User: Which surface of the target does this minibinder cover? The target is flavin reductase from Megasphaera, and the binder has 86 residues.

Target: MKSLIIYYSQTGRTKALAEKIESRFHCDVIALTPQKKYGNYLLAVLQAGWEKITRRIPGVTASIPNTSQYDAIFIGYPVWYYDVPAFMTQFLKKCDFENKTVIPFATSGSTDIIATLQTLETACAGAVVRHPFICRRRDGDTSKAWLDAIEKDLSEFI

Starting binder: DIAERYSDYYSEEEIERVLRRKRRYERPYPKIPELLFEHLESFNPESDDGVSEEDIDVMIRLLKRKFPDISASELREILRSMFGEP

This is the structural model for those sequences.
């Protein structure tokens, strides 16, 4: 079984989850870097909101992956404005997710990942979305049970 | 139907609660980032780990002037939901 992680992390919390996934499944990893430099966390979120209003969404520096070689694709992001960051959505729309298993994971202040899933499904056209995971600001580390459930589900490919 | 697609992970009540909060946020959405950005000098946090409660209190005071019909507690939830990765 071969897996890919595509993620963005501003302060490292989403990256920490991605590292746990990679350690469990030995995935290839793409860390997105938006071409526009964001400042500190507060500035990054406000600038992202401004970009969404003005529709001046920056590109990213990552190459579009060949998704055909992967059985499962993990997609990780912070929840900004109850949704997926717009630059990430733009990147995902360029990838081919037809008939791929997509496993989204997110970090947030208080919002559950469910708020973002319609946008994610639209961006990953044709994907089967499974095992969404949220780590909110005050949550403890519940990722072990989540990873165990995924490993059981994917056992025929690993 | 999103509730049906994610029924293995969420109850219908959980999904409706989250989506109801999202719809309520959308009313002030175009104004909140703009207003906060216009007063950026009032918010100069030193930490990349998140937004301080003092910053949130200042944001609420600014937002109450423009959105007086949104309660302080609701504004706090909106602001905390805007800042996903601290």
């Amino acid at each position: 079984m071969k897996s890919l992680i595509i993620y963005y992390s501003q302060t490292g919390r989403t990256k920490a989850l991605a590292e746990k996934i990679e350690s469990r499944f030995h995935c290839d990893v793409i860390a997105l870097t938006p071409q526009k430099k964001y400042g500190n966390y507060l500035l990054a979120v406000l600038q992202a909101g401004w970009e969404k209003i003005t529709r001046r969404i920056p590109g990213v520096t990552a190459s579009i992956p060949n998704t055909s070689q992967y059985d499962a694709i993990f997609i990780g992001y912070p929840v900004w404005y109850y949704d997926v960051p717009a630059f990430m959505t733009q990147f995902l729309k360029k990838c081919d997710f037809e008939n791929k298993t997509v496993i989204p994971f997110a970090t947030s202040g208080s919002t559950d990942i469910i708020a973002t899933l319609q946008t994610l499904e639209t961006a990953c056209a044709g994907a089967v979305v499974r095992h969404p995971f949220i780590c909110r600001r005050r949550d403890g580390d519940t990722s072990k049970a989540w990873l165990d459930a995924i490993e059981k589900d994917l056992s025929e490919f690993i | 139907d999103i509730a049906e697609r994610y029924s293995d992970y969420y109850s219908e009540e959980e999904i409706e609660r989250v989506l109801r909060r999202k719809r309520r946020y959308e009313r002030p959405y175009p104004k909140i980032p703009e207003l906060l950005f216009e007063h950026l000098e009032s918010f100069n946090p030193e930490s990349d780990d998140g937004v301080s409660e003092e910053d949130i209190d200042v944001m609420i005071r600014l937002l109450k002037r423009k959105f007086p019909d949104i309660s302080a507690s609701e504004l706090r939830e909106i602001l905390r939901s805007m800042f996903g990765e601290p």

Reply: It covers the target's largely nonpolar helix from Y41 to W50, the aromatic pair Y81 and Y82, and a patch around I114, E121 and P132. Its tail reaches the target's loops near T11 and G109. Every structure and binding verdict here comes from computation, with nothing measured. Each design is compared with the incumbent, the best one so far.

User: What happens with L40→A and P86→G in the binder?

Reply: L40 rests against target L43, and P86 against target R13. The predicted effect is neutral, so the start remains the incumbent. A40 hardly reaches L43, while the G86 backbone hydrogen-bonds to target T11. That bond may offset the lost packing.

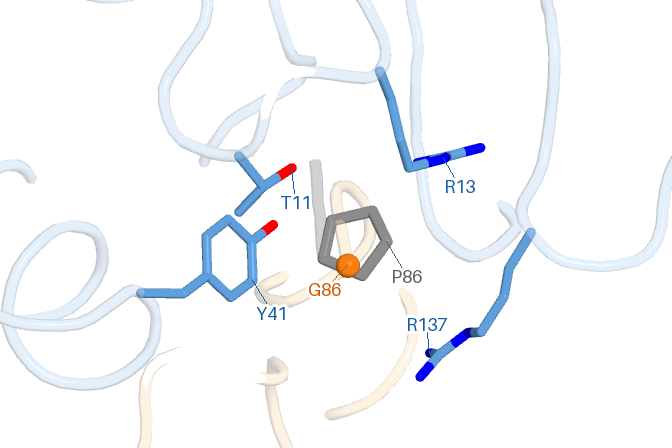
P86→G near target T11 and R13, with the old side chain gray, the new residue orange and target residues blue. Dashes in these pictures mark polar contacts in a single prediction; the description keeps to bonds found in a majority of the models.

User: What about Y6→F and E34→Y?

Reply: Y6 lies against target I114, L117, E121, V129 and P132 and hydrogen-bonds to E121; E34 touches target W50. The pair is neutral in the prediction and is not kept. F6 loses the hydrogen bond and the I114 contact, and Y34 still meets W50. This suggests that the Y6 hydroxyl is dispensable.

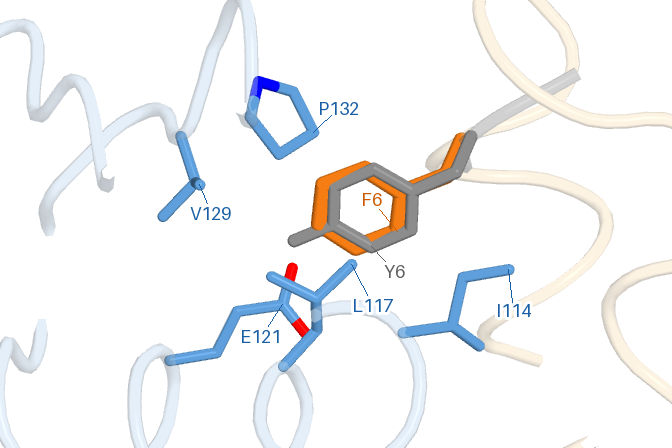
Y6→F among target I114, L117, E121, V129 and P132.

User: And I2→F with P33→V?

Reply: I2, in the first helix, touches target I114; P33, in the third, touches target G49 and Y81. The predicted effect is positive, and this design becomes the incumbent. F2 spans target I114, L117 and Q118, while V33 and binder P30 both meet target I53. Broader nonpolar coverage probably outweighs a few lost hydrogen bonds, though neither change can be credited alone.

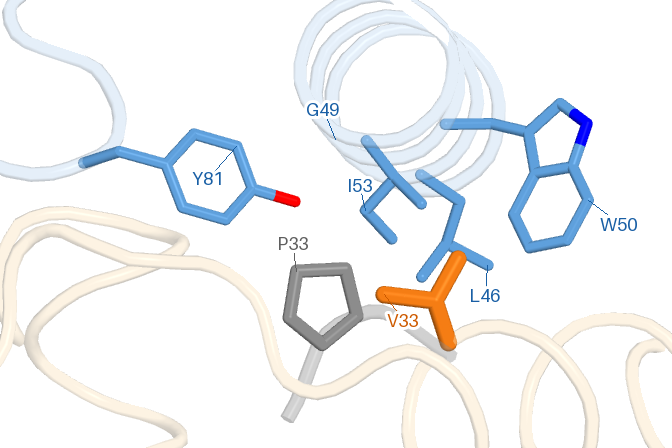
P33→V with target G49, W50, I53 and Y81.

User: How do E26→L and L36→I fare?

Reply: Loop residue E26 sits near target D83, a like charge, and L36 leans on target L46. Together they have a negative predicted effect and are dropped. L26 contacts target Y82, and I36 still contacts L46. Removing repulsion ought to help, so the contacts do not explain the result.

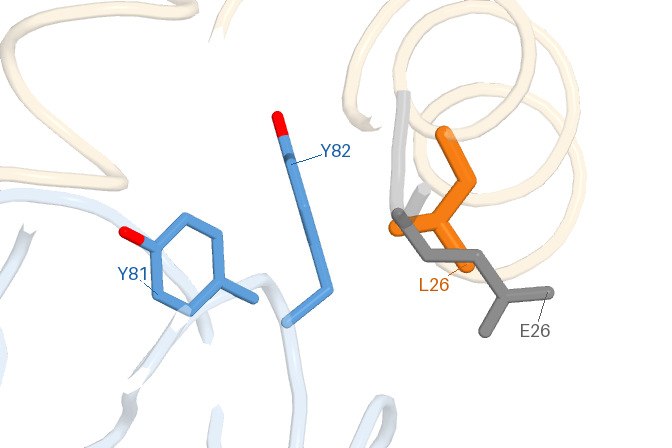
E26→L beside target Y81 and Y82.

User: Suppose E26→L comes with M82→V instead?

Reply: E26 again starts near target D83, and M82, in the fifth helix, touches target Y81. The prediction is negative, leaving the incumbent in place. L26 meets target Y82, and V82 keeps the Y81 contact. Suspicion falls on the shared leucine, but each partner change also puts a beta-branched side chain in a helix, which can be costly.

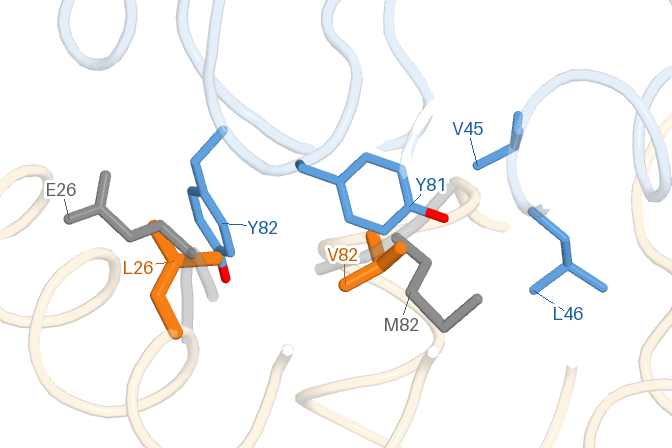
M82→V and E26→L with target V45, L46, Y81 and Y82.

User: What do F37→M and D49→G do?

Reply: F37 sits against target L46, while loop residue D49 only grazes target T11. The predicted effect is neutral, and neither is retained. M37 still covers L46, and G49 brushes target Y41. Position 37 apparently does not need an aromatic ring.

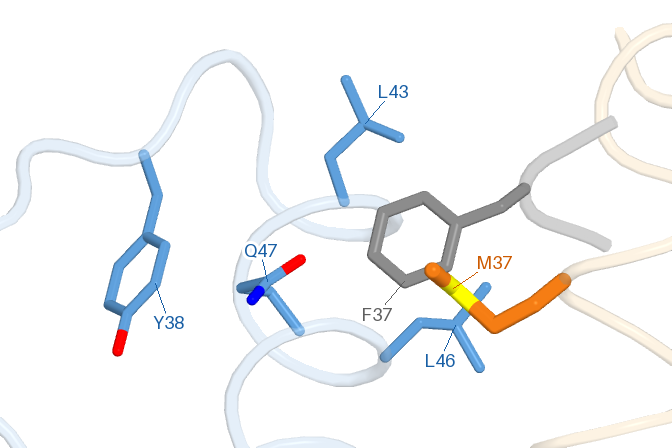
F37→M near target L43, L46 and Q47.

User: How about D48→P and D49→Y?

Reply: Both aspartates make only glancing contact with target T11. This comes out neutral in the prediction, so the incumbent stands. P48 skims target N40 and Y41, and Y49 scarcely reaches T11. Neither gains a firm contact, which may be why little changes.

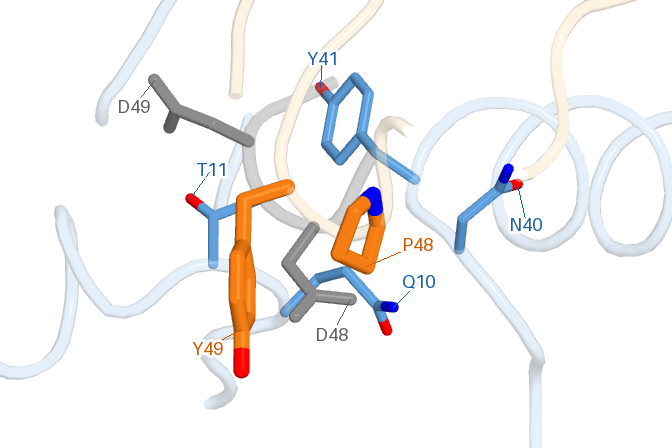
D48→P and D49→Y near target T11, N40 and Y41, with the old binder overlaid on the new pose.

User: What follows from F37→L and D48→N?

Reply: F37 contacts target L46, and D48 is at the edge of target T11. Here the predicted effect is positive, and both changes join the incumbent. L37 keeps the L46 contact, while N48 lightly touches target T11 and N40. The contacts hardly differ, so a better leucine fit or a benefit from removing the charge is only a guess.

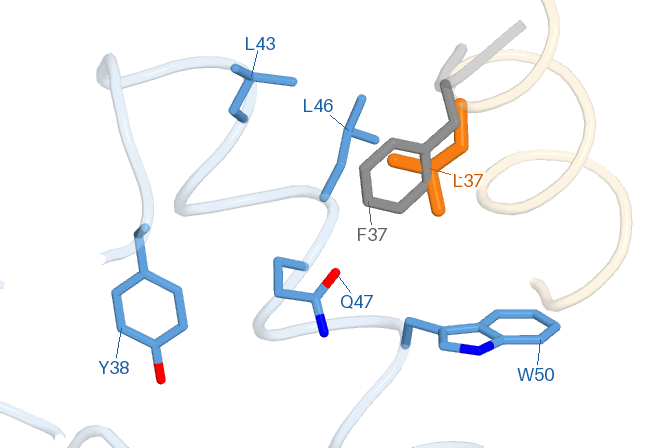
F37→L with target L43, L46 and W50.

User: And S42→R with E46→P?

Reply: Neither S42, in the third helix, nor E46, in the following loop, touches the target consistently. The pair is predicted to have a negative effect and is discarded. R42 finds no stable partner, P46 settles against target N40 and L42, and binder Y6 loses target I114. Proline may constrain the loop unfavorably, or the shift in charge may hurt.

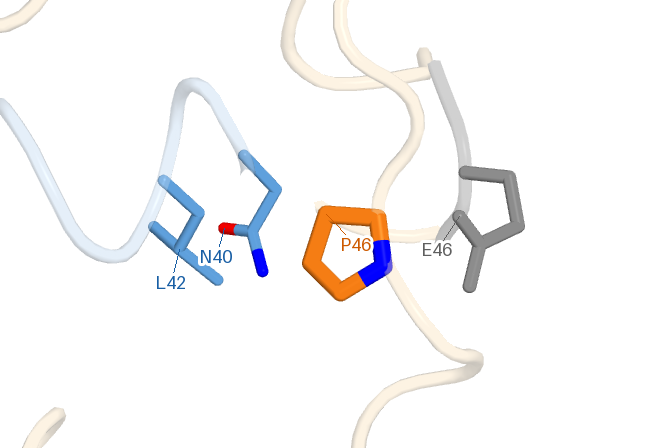
E46→P beside target N40 and L42.

User: What about Y6→V and G84→V?

Reply: Y6 touches target I114, L117 and V129 and hydrogen-bonds to E121; G84 grazes target Y41 and G109. The effect is predicted to be positive, making this the incumbent. Both valines make only faint contact, V6 with target L117 and V84 with target G109 and S110. However, binder F2, Y9 and Y10 gain packing against target E121, R130 and P132 respectively, as Y10 leaves target D112. A smaller residue 6 may let its neighbors settle, or V84 may restrict the tail usefully.

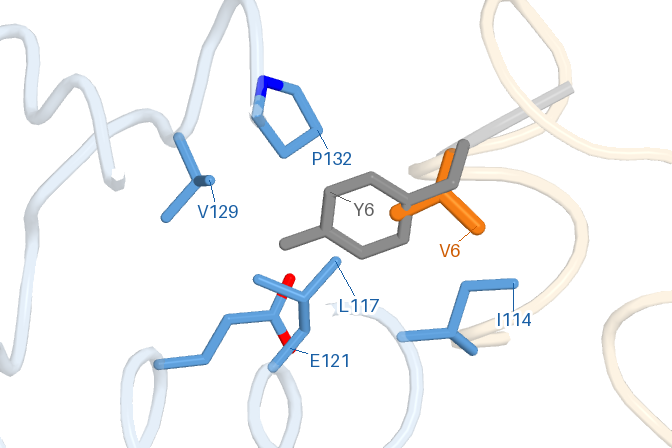
Y6→V among target I114, L117, E121, V129 and P132.

User: How does L36→I do with D49→E?

Reply: L36 rests on target L46, and in this incumbent D49 forms a salt bridge with target R137. The predicted effect is strongly negative, so both are rejected. I36 still meets L46, but E49 has no lasting contact, and binder V33 loses L46. The longer acid may be misplaced for the bridge. Isoleucine may also contribute, since both designs carrying it fall behind.

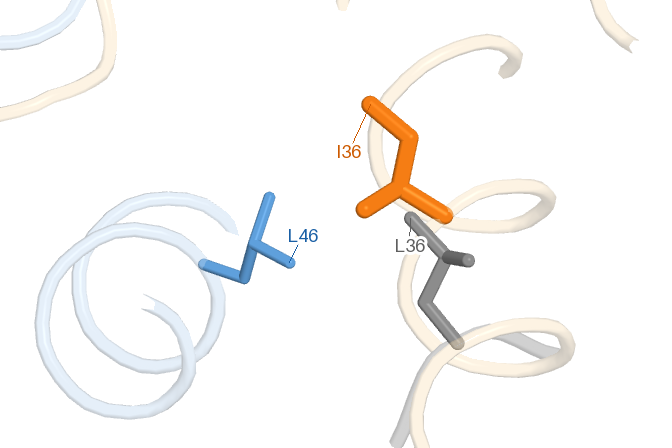
L36→I beside target L46.

User: What happens with V6→Y and P86→V?

Reply: V6 just reaches target L117. P86 now nestles against target V79 and Y82, with a backbone hydrogen bond to G109. A large negative effect is predicted, and the incumbent stays. Y6 regains its earlier contacts, while binder Y9 and Y10 lose their added packing. V86 lies against target R137 instead of proline's partners. The displaced tail is a plausible cause, though tyrosine may share the blame.

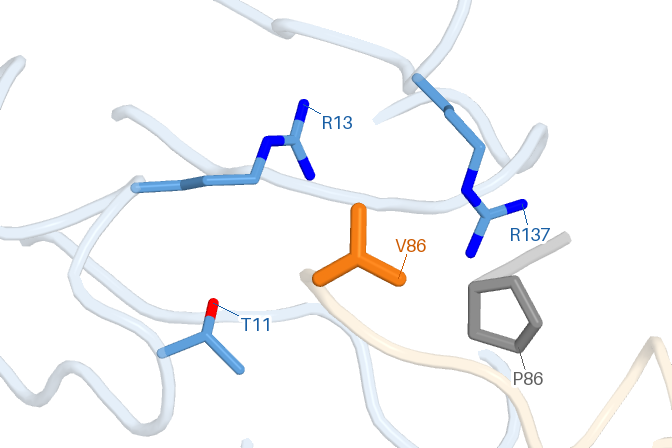
P86→V near target T11, R13 and R137, with the old binder overlaid on the new pose.

User: And V84→G together with P86→V?

Reply: V84 brushes target G109 and S110, and P86 holds target V79, Y82 and G109. The prediction is strongly negative, and neither is kept. G84 makes a backbone hydrogen bond to G109, but V86 only skims target G109 and R138, and binder E85 loses its bonds to Y82 and G109. Proline's rigid ring may be what keeps the tail aligned, with glycine loosening it further.

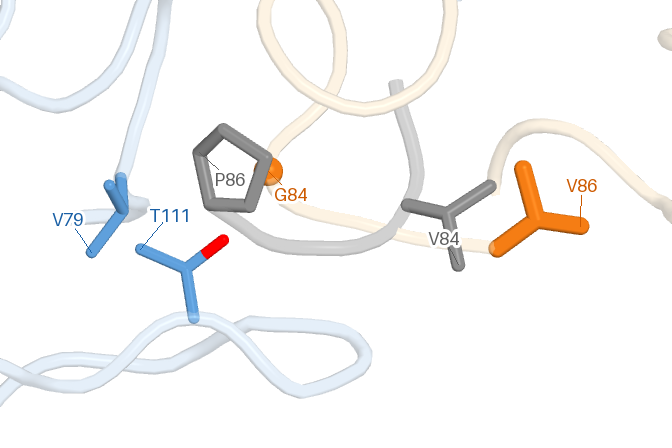
V84→G and P86→V near target V79 and T111, with the old binder overlaid on the new pose.

User: What do G50→L and E85→A do?

Reply: G50 barely meets target Y41. E85 hydrogen-bonds to target Y82 and, through its backbone, to target G109, S110 and T111. The predicted effect is negative by a wide margin, so the incumbent holds. L50 gains packing against target T11 and Y41, but A85 has only fleeting contacts, and binder P28 loses target G49, K52 and I53. Glutamate may anchor the tail for backbone pairing, although the bulk of L50 could also shift the binder.

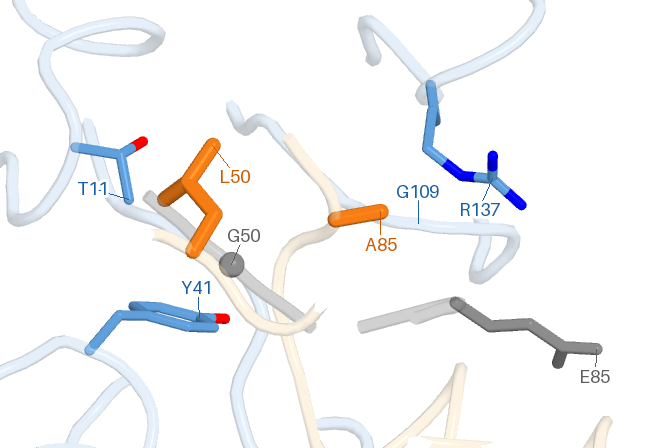
G50→L and E85→A near target T11, Y41, G109 and R137, with the old binder overlaid on the new pose.

User: How about P30→I and L40→V?

Reply: Both sit in the third helix, P30 against target I53 and L40 against target L43. Their predicted effect is strongly negative, and they are set aside. Each replacement keeps its partner, yet binder V33 loses target L46, and binder E85 loses bonds to target Y82 and G109. Beta-branching may disturb how the helix sits. Alanine at 40 is tolerated in an earlier pairing, so shortening alone is an unconvincing explanation.

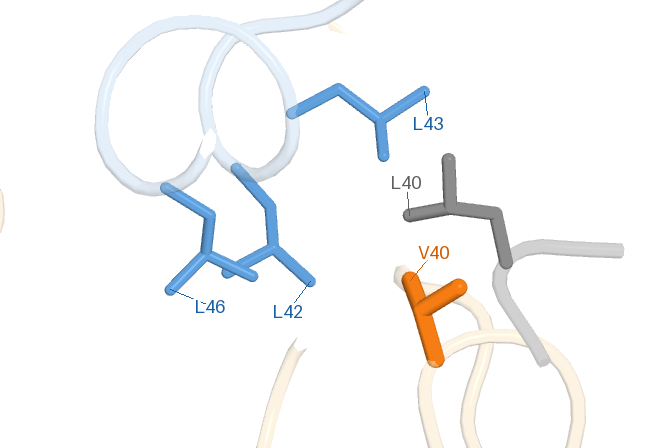
L40→V with target L42, L43 and L46.

User: And R21→K with P86→V?

Reply: R21, in the second helix, lies against target Y82, which P86 also touches along with target V79 and G109. This design has a large negative predicted effect and is not adopted. K21 retains Y82, but the V86 backbone bonds to target R138, and binder E85 loses its Y82 bond. Every design with P86→V falls far behind, which implicates that change without isolating it.

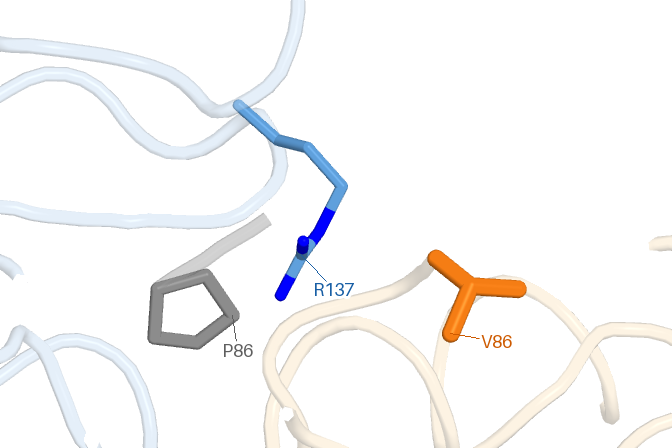
P86→V near target R137, with the old binder overlaid on the new pose.

User: Which design is best overall?

Reply: It is the incumbent carrying I2→F, Y6→V, P33→V, F37→L, D48→N and G84→V. Its predicted binding is far better than the start's, and its interface is modelled with confidence.

Final binder: DFAERVSDYYSEEEIERVLRRKRRYERPYPKIVELLLEHLESFNPESNDGVSEEDIDVMIRLLKRKFPDISASELREILRSMFVEP

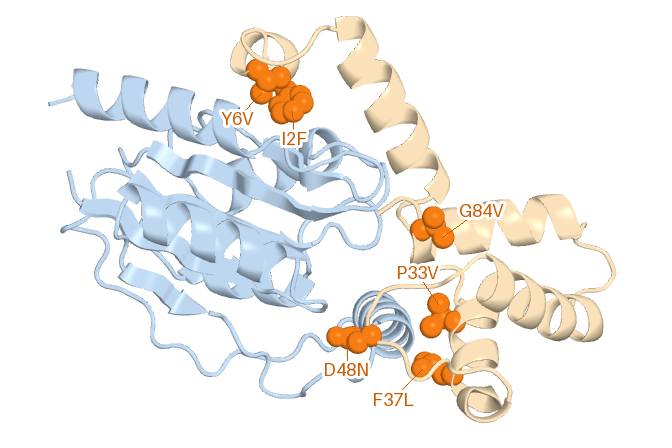
The final complex, with the target pale blue, the binder pale orange and side chains that differ from the start as orange spheres.

User: What does this target want from a binder?

Reply: The predictions favor nonpolar coverage of the target's Y41 to I53 helix, supplied by binder P28, P30, V33, L36, L37, L40 and F83. On the target patch from I114 to P132, they favor aromatics at binder positions 2, 9 and 10, apparently with a small residue at 6. Between these patches, binder R21, K22 and Y25 surround target Y82, and K22 pairs with target D83.

In the final pose, the predictions also favor neutral, polar N48, the short acid D49 facing target R137, and a tail of V84, E85 and P86 whose last two residues pair with the target's backbone at G109 to T111. They disfavor valine at 86, alanine at 85 with bulk at 50, leucine at 26, arginine at 42 with proline at 46, and beta-branched replacements at 30, 36, 40 and 82. Because the changes come in pairs, each single-position preference remains an inference.